User: A leucine sits among charged side chains on a helix of my target, a Nudix hydrolase domain-containing protein from Dothideomycetes. What does this surface want from a nanobody?

Target: MTEAERPKIGVGVIIHDNAGNIVMGERAGSHGAGTLQCPGGHLEYGESFAETAAREVLEETGLEVGNIKFLTATNDVFGEGKHYVTIFVTCTITGDNKTPMPMEPHKCAAWSWIPWTQMWAWAGEQAKAEQEGKEVQKNLFLPLVNLWREYPEMKDALVGR

Starting nanobody: EVQLVESGGRLVRTGGSLRLSCAASGRTSDAPHYGWFRQAPGKEREVVAAINVKDGSTWHADFVKGRFTISRDNAKNTVYLQMNSLKPEDTAVYYCAAMVYNKETRRPGQYWGQGTQVTVSS

The two are predicted to dock like this:
Amino acid sequence: MTEAERPKIGVGVIIHDNAGNIVMGERAGSHGAGTLQCPGGHLEYGESFAETAAREVLEETGLEVGNIKFLTATNDVFGEGKHYVTIFVTCTITGDNKTPMPMEPHKCAAWSWIPWTQMWAWAGEQAKAEQEGKEVQKNLFLPLVNLWREYPEMKDALVGR
Amino acid sequence: EVQLVESGGRLVRTGGSLRLSCAASGRTSDAPHYGWFRQAPGKEREVVAAINVKDGSTWHADFVKGRFTISRDNAKNTVYLQMNSLKPEDTAVYYCAAMVYNKETRRPGQYWGQGTQVTVSS
């Protein structure tokens, strides 16, 4: 009898600038390589979601963040052998450094500020294209597409934040 | 905690070269990521270069690409910034920073040195 596989828990961190822009970068070296993502990573044993978010953001971008708030969760089945529940949180930069740096360039070589509305539009285009068996030019990391699919009200998630 | 002491800043002519040093002490085993930042009078602090001292990966901002090089000497716990082809707009206080995640407190932290002045004259 083989050991049963279990979904892993990831934290996706929506770092915003209070003007509707978020930090995004292209994934490399793991599942979803080549897709556009938010910073994030695995929930480690004993961590809160906020602790995971702060740790992963610092490690990947050099940013210190705070005001970390739960947004929602997505159930993300990537295919054989890869299944995550992704916890999305929002936050803002509280440290002196305001520039996201690619601190782990083998995982993500560049970070950019992207309007939330642009990310949302890309997610919708991708979800519709996938239903029709078509390709898109900008592929998002699956949890962001699932965010669009499952939570249409999140189109305005950053309003008033 | 990590303590950082920068040195090597001075007055140089346009086109000159300078090497900055950042000596790290304390719990350096918890600090895989270091960066050089600069701040000119009246401007915001901006990142210049970064290094992961565990695997040697580096990154440089576009405005210094080809002119500045970050490096490290792990035996001395020291990170360097080699600055070539210096321009007057490079005049600033240069800061070394360490990005640390403290597993005991589960908190991120940034530790900064006191800075070293670089002045590039026409």

Advisor: That leucine is target L58, with each chain numbered sequentially rather than by antibody convention. All structures and binding effects here come from computation and would need checking by experiment. Each mutant is compared with the parent sequence, meaning the best design so far.

User: What do the CDR3 swaps M99G and R106G do?

Advisor: Predicted binding is weaker. In the parent, binder M99 rests on target L58 and M103, while R106 forms a salt bridge with target E51 and a hydrogen bond to the G46 backbone. Glycine removes both side chains, which probably explains the loss, though the mutant cannot be placed reliably.

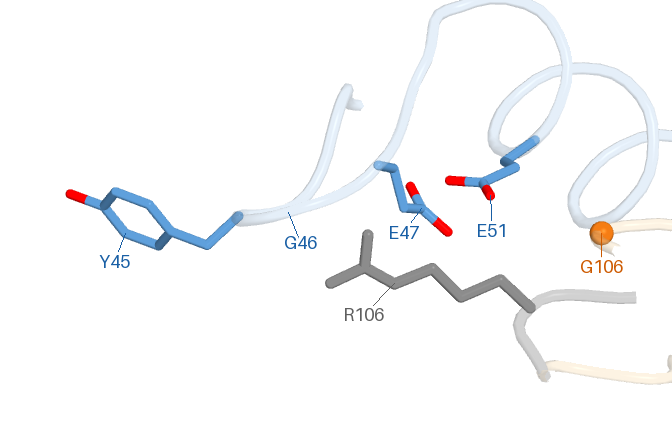
R106G beside target Y45, G46, E47 and E51, with the old side chain gray, the new orange and target residues blue. Only one of the repeated predictions is pictured each time, with dashes for its possible hydrogen bonds; the text follows the consensus of the predictions, so the two can differ.

User: And N52F with R106E?

Advisor: The modelled interaction gets much weaker, with no dependable bound structure. Binder N52, in CDR2, has no steady contact to lose. Glutamate at 106 would face target E47 and E51, so repulsion is plausible.

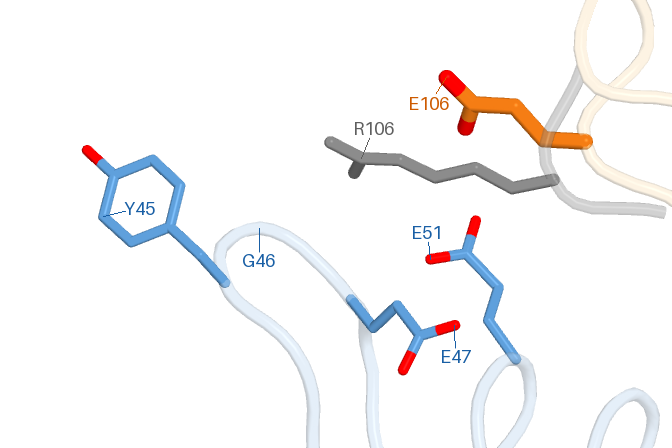
R106E laid onto the parent's pose, near target Y45, G46, E47 and E51.

User: What about S57L with R106L?

Advisor: This pair is predicted to be strongly deleterious, and its placement is uncertain. The parent's CDR2 S57 touches target P105. Leucine at binder 106 offers bulk but cannot reproduce arginine's polar bonds, although either swap could contribute.

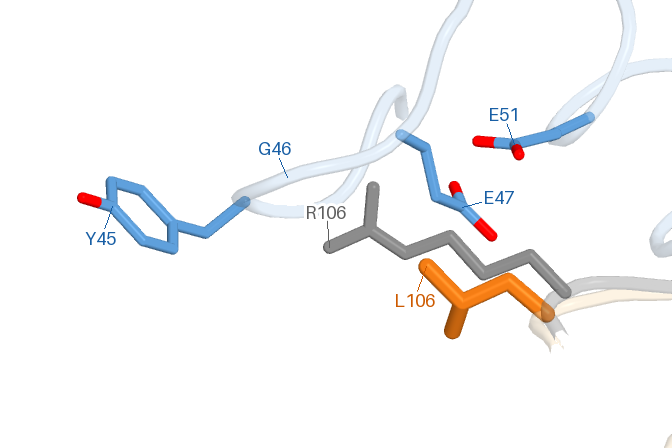
R106L near target Y45, G46, E47 and E51.

User: How do A50W and Q110M fare?

Advisor: They are predicted to be neutral, so the parent stays. In CDR2, W50 keeps alanine's contact with target M103 and adds M101. In CDR3, M110 still lies against target E64, trading glutamine's hydrogen bond to the G62 backbone for one from its own backbone to E64. Binder S57 leaves target P105. Gains and losses may cancel.

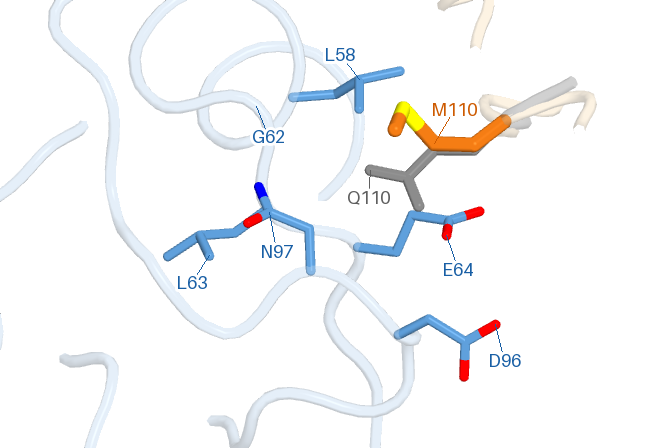
Q110M among target L58, G62, L63, E64, D96 and N97.

User: What happens with N52H and Y101S?

Advisor: Predicted binding is weaker, and no reliable arrangement emerges. The parent's CDR3 Y101 hydrogen-bonds to target E47 and leans on R55. Serine keeps a hydroxyl but is probably too short for either role; the share due to N52H is unknown.

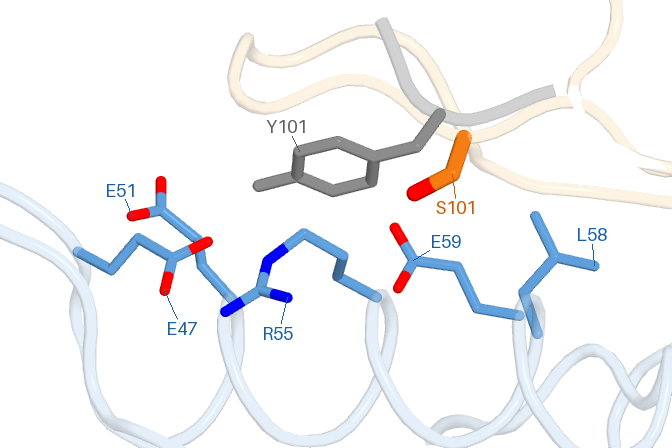
Y101S near target E47, E51, R55, L58 and E59.

User: And R106E with G109F?

Advisor: The modelled interaction gets far weaker, leaving the pose unresolved. Binder G109 only grazes target L58 in the parent, and phenylalanine might crowd that spot. The recurring suspect, however, is an acid replacing the arginine that pairs with target E51.

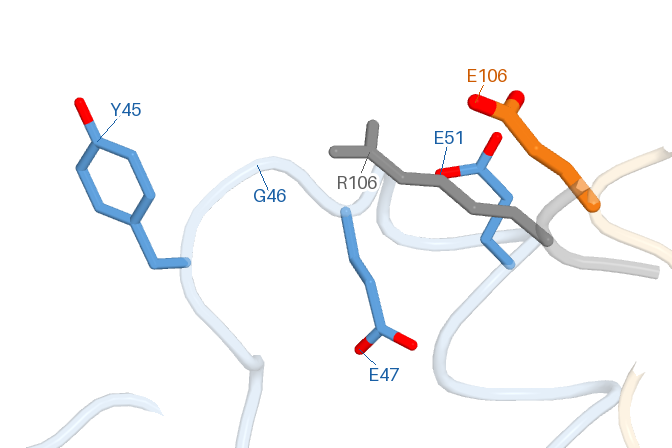
R106E beside target Y45, G46, E47 and E51.

User: What about N52H with P108L?

Advisor: The combination is predicted to be deleterious. Binder H52 brushes target M103, and CDR3 L108 covers target A54 and L58 just as proline does. Binder S57 loses target P105, but the contacts explain little. Proline's rigidity may help shape the loop.

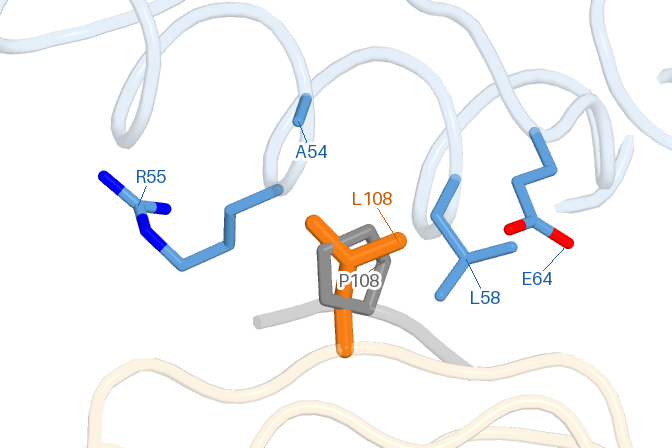
P108L against target A54, R55, L58 and E64.

User: How about V100Y and R106H?

Advisor: Predicted binding is weaker. Binder position 100 skims target L58 with either side chain. Histidine at 106 still touches target E51 but loses the salt bridge and the G46 backbone bond, perhaps because it is shorter and mostly uncharged. Binder Q110 also loses its bond to target G62, while N52 gains one to the target's M103 backbone.

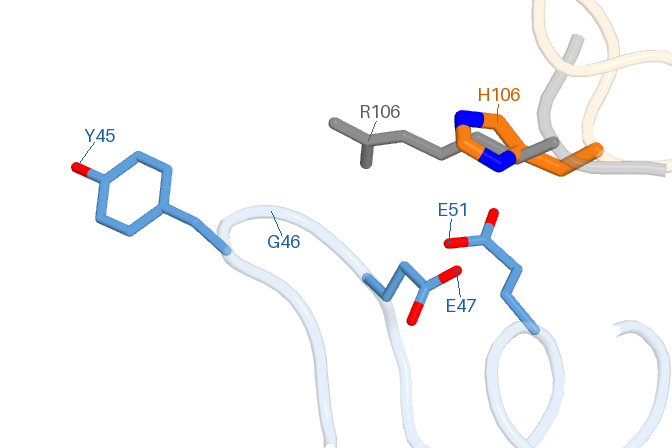
R106H near target Y45, G46, E47 and E51.

User: What do V100T and Q110E do?

Advisor: The modelled interaction gets much stronger, and this mutant becomes the parent sequence. Binder T100, like valine, hardly meets target L58. Residue 110 shifts from target G62 and E64 to lie against G95 and D96, hydrogen-bonding to the D96 and N97 backbone. Backbone amides suit a carboxylate, which may offset the nearby negative charges of target E64 and D96. Binder A50 also gains target M101, and N52 bonds to the target's M103 backbone. Neither swap can take sole credit.

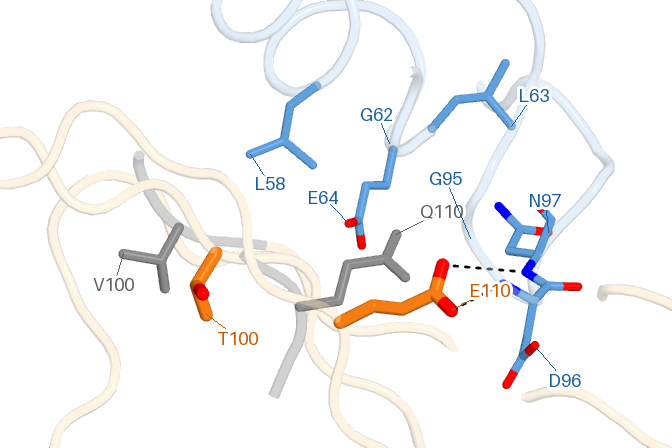
Q110E and V100T with target L58, G62, L63, E64, G95, D96 and N97.

User: And P32V with S57K?

Advisor: Predicted binding is stronger, so both swaps join the parent sequence. In CDR1, P32 has no steady partner, whereas V32 settles against target L58 and E59. Binder K57 gives up serine's contact with target P105 and only grazes target H106. Added packing on the helix seems the likelier cause, though it is not tested alone.

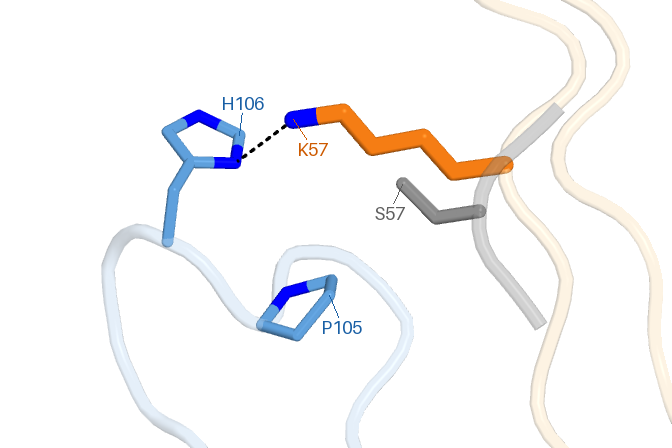
S57K beside target P105 and H106.

User: What about W59Y and M99Q?

Advisor: Predicted binding is essentially unchanged, and the parent stays. In CDR2, Y59 covers target M101 and P102 as tryptophan does, suggesting either ring serves. Binder Q99 exchanges methionine's contact with target L58 for a hydrogen bond to the G62 backbone. Target L58 also loses its packing with binder V32 and its backbone bond with binder H33.

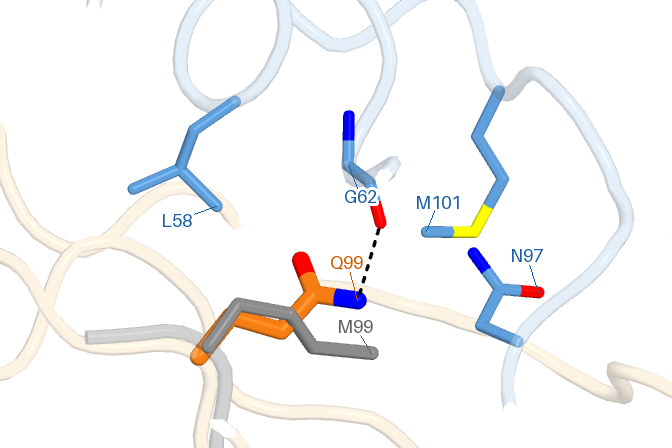
M99Q near target L58, G62, N97 and M101.

User: How do W59T and E110L fare?

Advisor: They are predicted to be severely deleterious, with no trustworthy pose. Threonine lacks the broad ring that covers target M101 and P102, and leucine's side chain cannot hydrogen-bond to the target's D96 and N97 backbone. Either loss could matter.

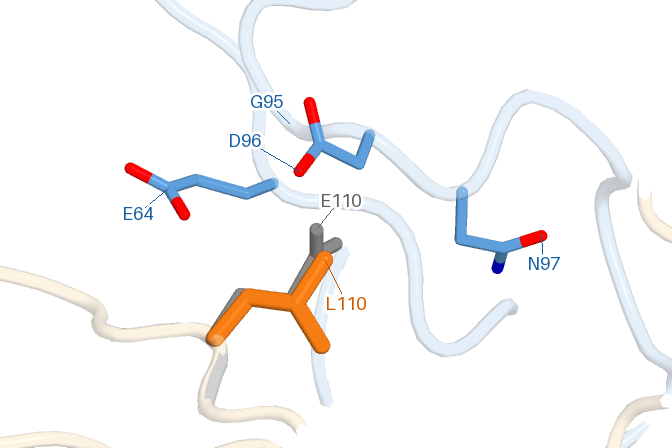
E110L laid onto the parent's pose, near target E64, G95, D96 and N97.

User: And H33N with E110N?

Advisor: The modelled interaction gets much weaker. In CDR1, N33 keeps histidine's contact with target M103 and its bond to the L58 backbone, but drops the bond to E59. Binder N110 bonds to target E64 and leaves the G95 to N97 loop, possibly for lack of reach. Elsewhere, binder A50, N52 and R106 lose contacts with target M101, M103 and E47 respectively, while framework F37 gains M101.

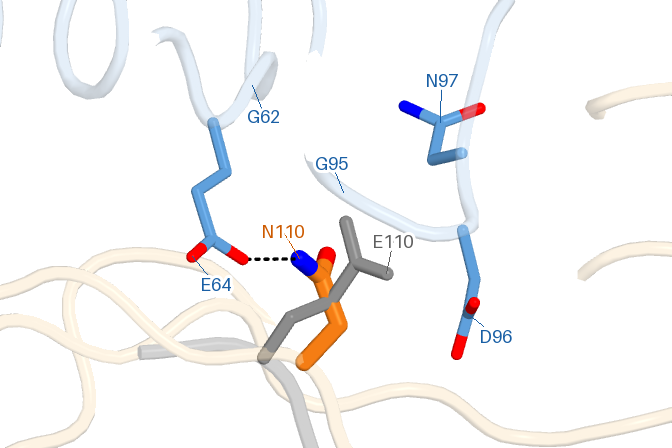
E110N among target G62, E64, G95, D96 and N97.

User: What happens with K57V and E110Q?

Advisor: This mutant is predicted to be neutral and is not carried forward. Binder V57 rests on target P105 instead of grazing H106. Q110 touches target E64 and keeps the D96 backbone bond, though not the one to N97. Binder H33 and W59 add packing on target L58 and T99 respectively. A negative charge at 110 therefore seems dispensable in this setting.

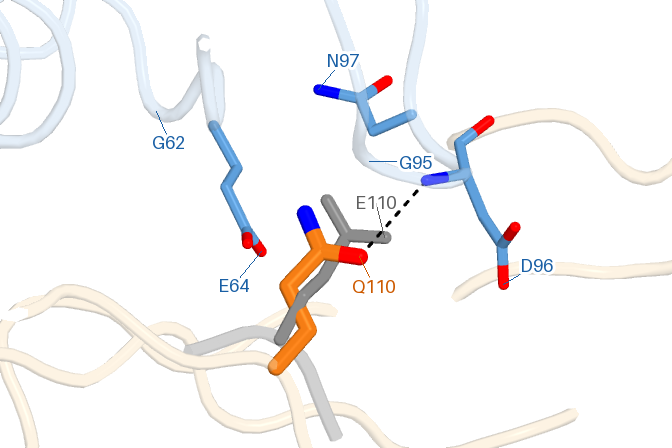
E110Q among target G62, E64, G95, D96 and N97.

User: What about W59L with M99Y?

Advisor: Predicted binding is far weaker. Binder residue 59 moves from target M101 and P102 to P102 and M103. Y99 retains target L58 and adds N97, while binder P108 loses target E64. These modest shifts do not fully explain the drop; a missing ring at 59 or excess bulk at 99 might.

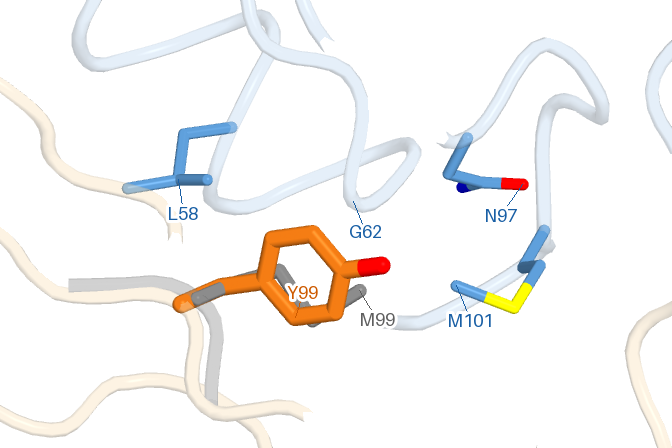
M99Y near target L58, G62, N97 and M101.

User: And K57I with R106K?

Advisor: The modelled interaction holds about level, and the parent stays. Binder I57 trades a glancing touch on target H106 for packing on P105. Binder K106 loses the salt bridge and the contact with target E47, yet still touches E51 and bonds to the G46 backbone. A long, positive hydrogen-bond donor may be enough.

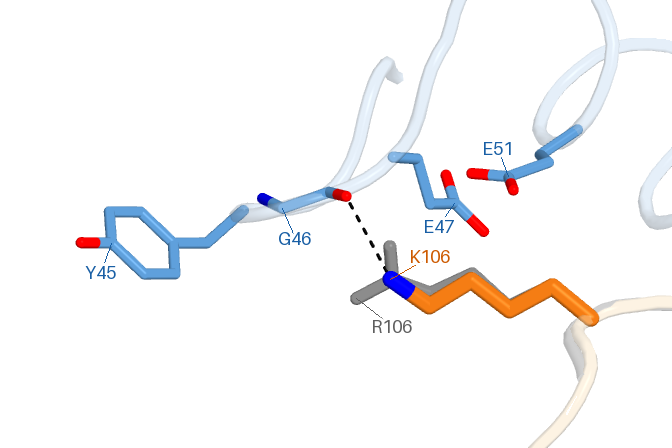
R106K beside target Y45, G46, E47 and E51.

User: Which design ranks highest overall?

Advisor: The one carrying P32V, S57K, V100T and Q110E. Its predicted binding is much stronger than the start's, and its interface is modelled with confidence.

Its sequence: EVQLVESGGRLVRTGGSLRLSCAASGRTSDAVHYGWFRQAPGKEREVVAAINVKDGKTWHADFVKGRFTISRDNAKNTVYLQMNSLKPEDTAVYYCAAMTYNKETRRPGEYWGQGTQVTVSS

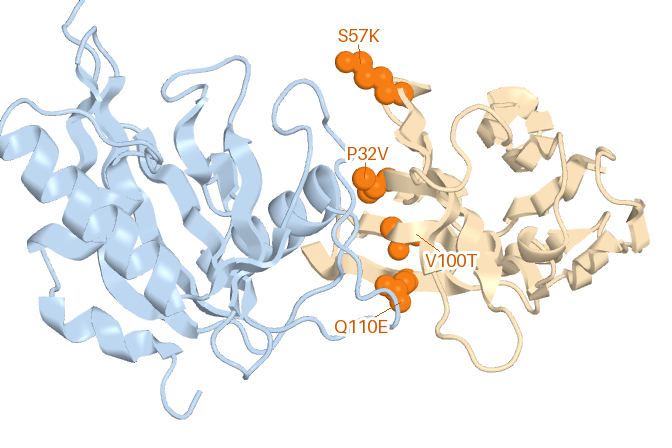
The whole final complex, target pale blue and binder pale orange, with side chains that differ from the start as orange spheres.

User: So what does this target want from a binder?

Advisor: The predictions favor nonpolar packing flanked by hydrogen bonds to the target's backbone, though paired swaps make each preference an inference. Around target L58, they favor binder V32, H33, M99 and Y101, with P108 alongside on the helix. Over target M101 and P102, binder 59 does best as tryptophan or tyrosine. Binder 106 suits arginine or lysine, reaching target G46 and E51. Binder 110 suits glutamate or glutamine, reaching the target's D96 backbone, although methionine is tolerated in the starting background. Binder 57 accepts several side chains.

The predictions argue against acidic, short or nonpolar residues at binder 106, losing the ring at 59 or 101, glycine or tyrosine at 99, and leucine or asparagine at 110.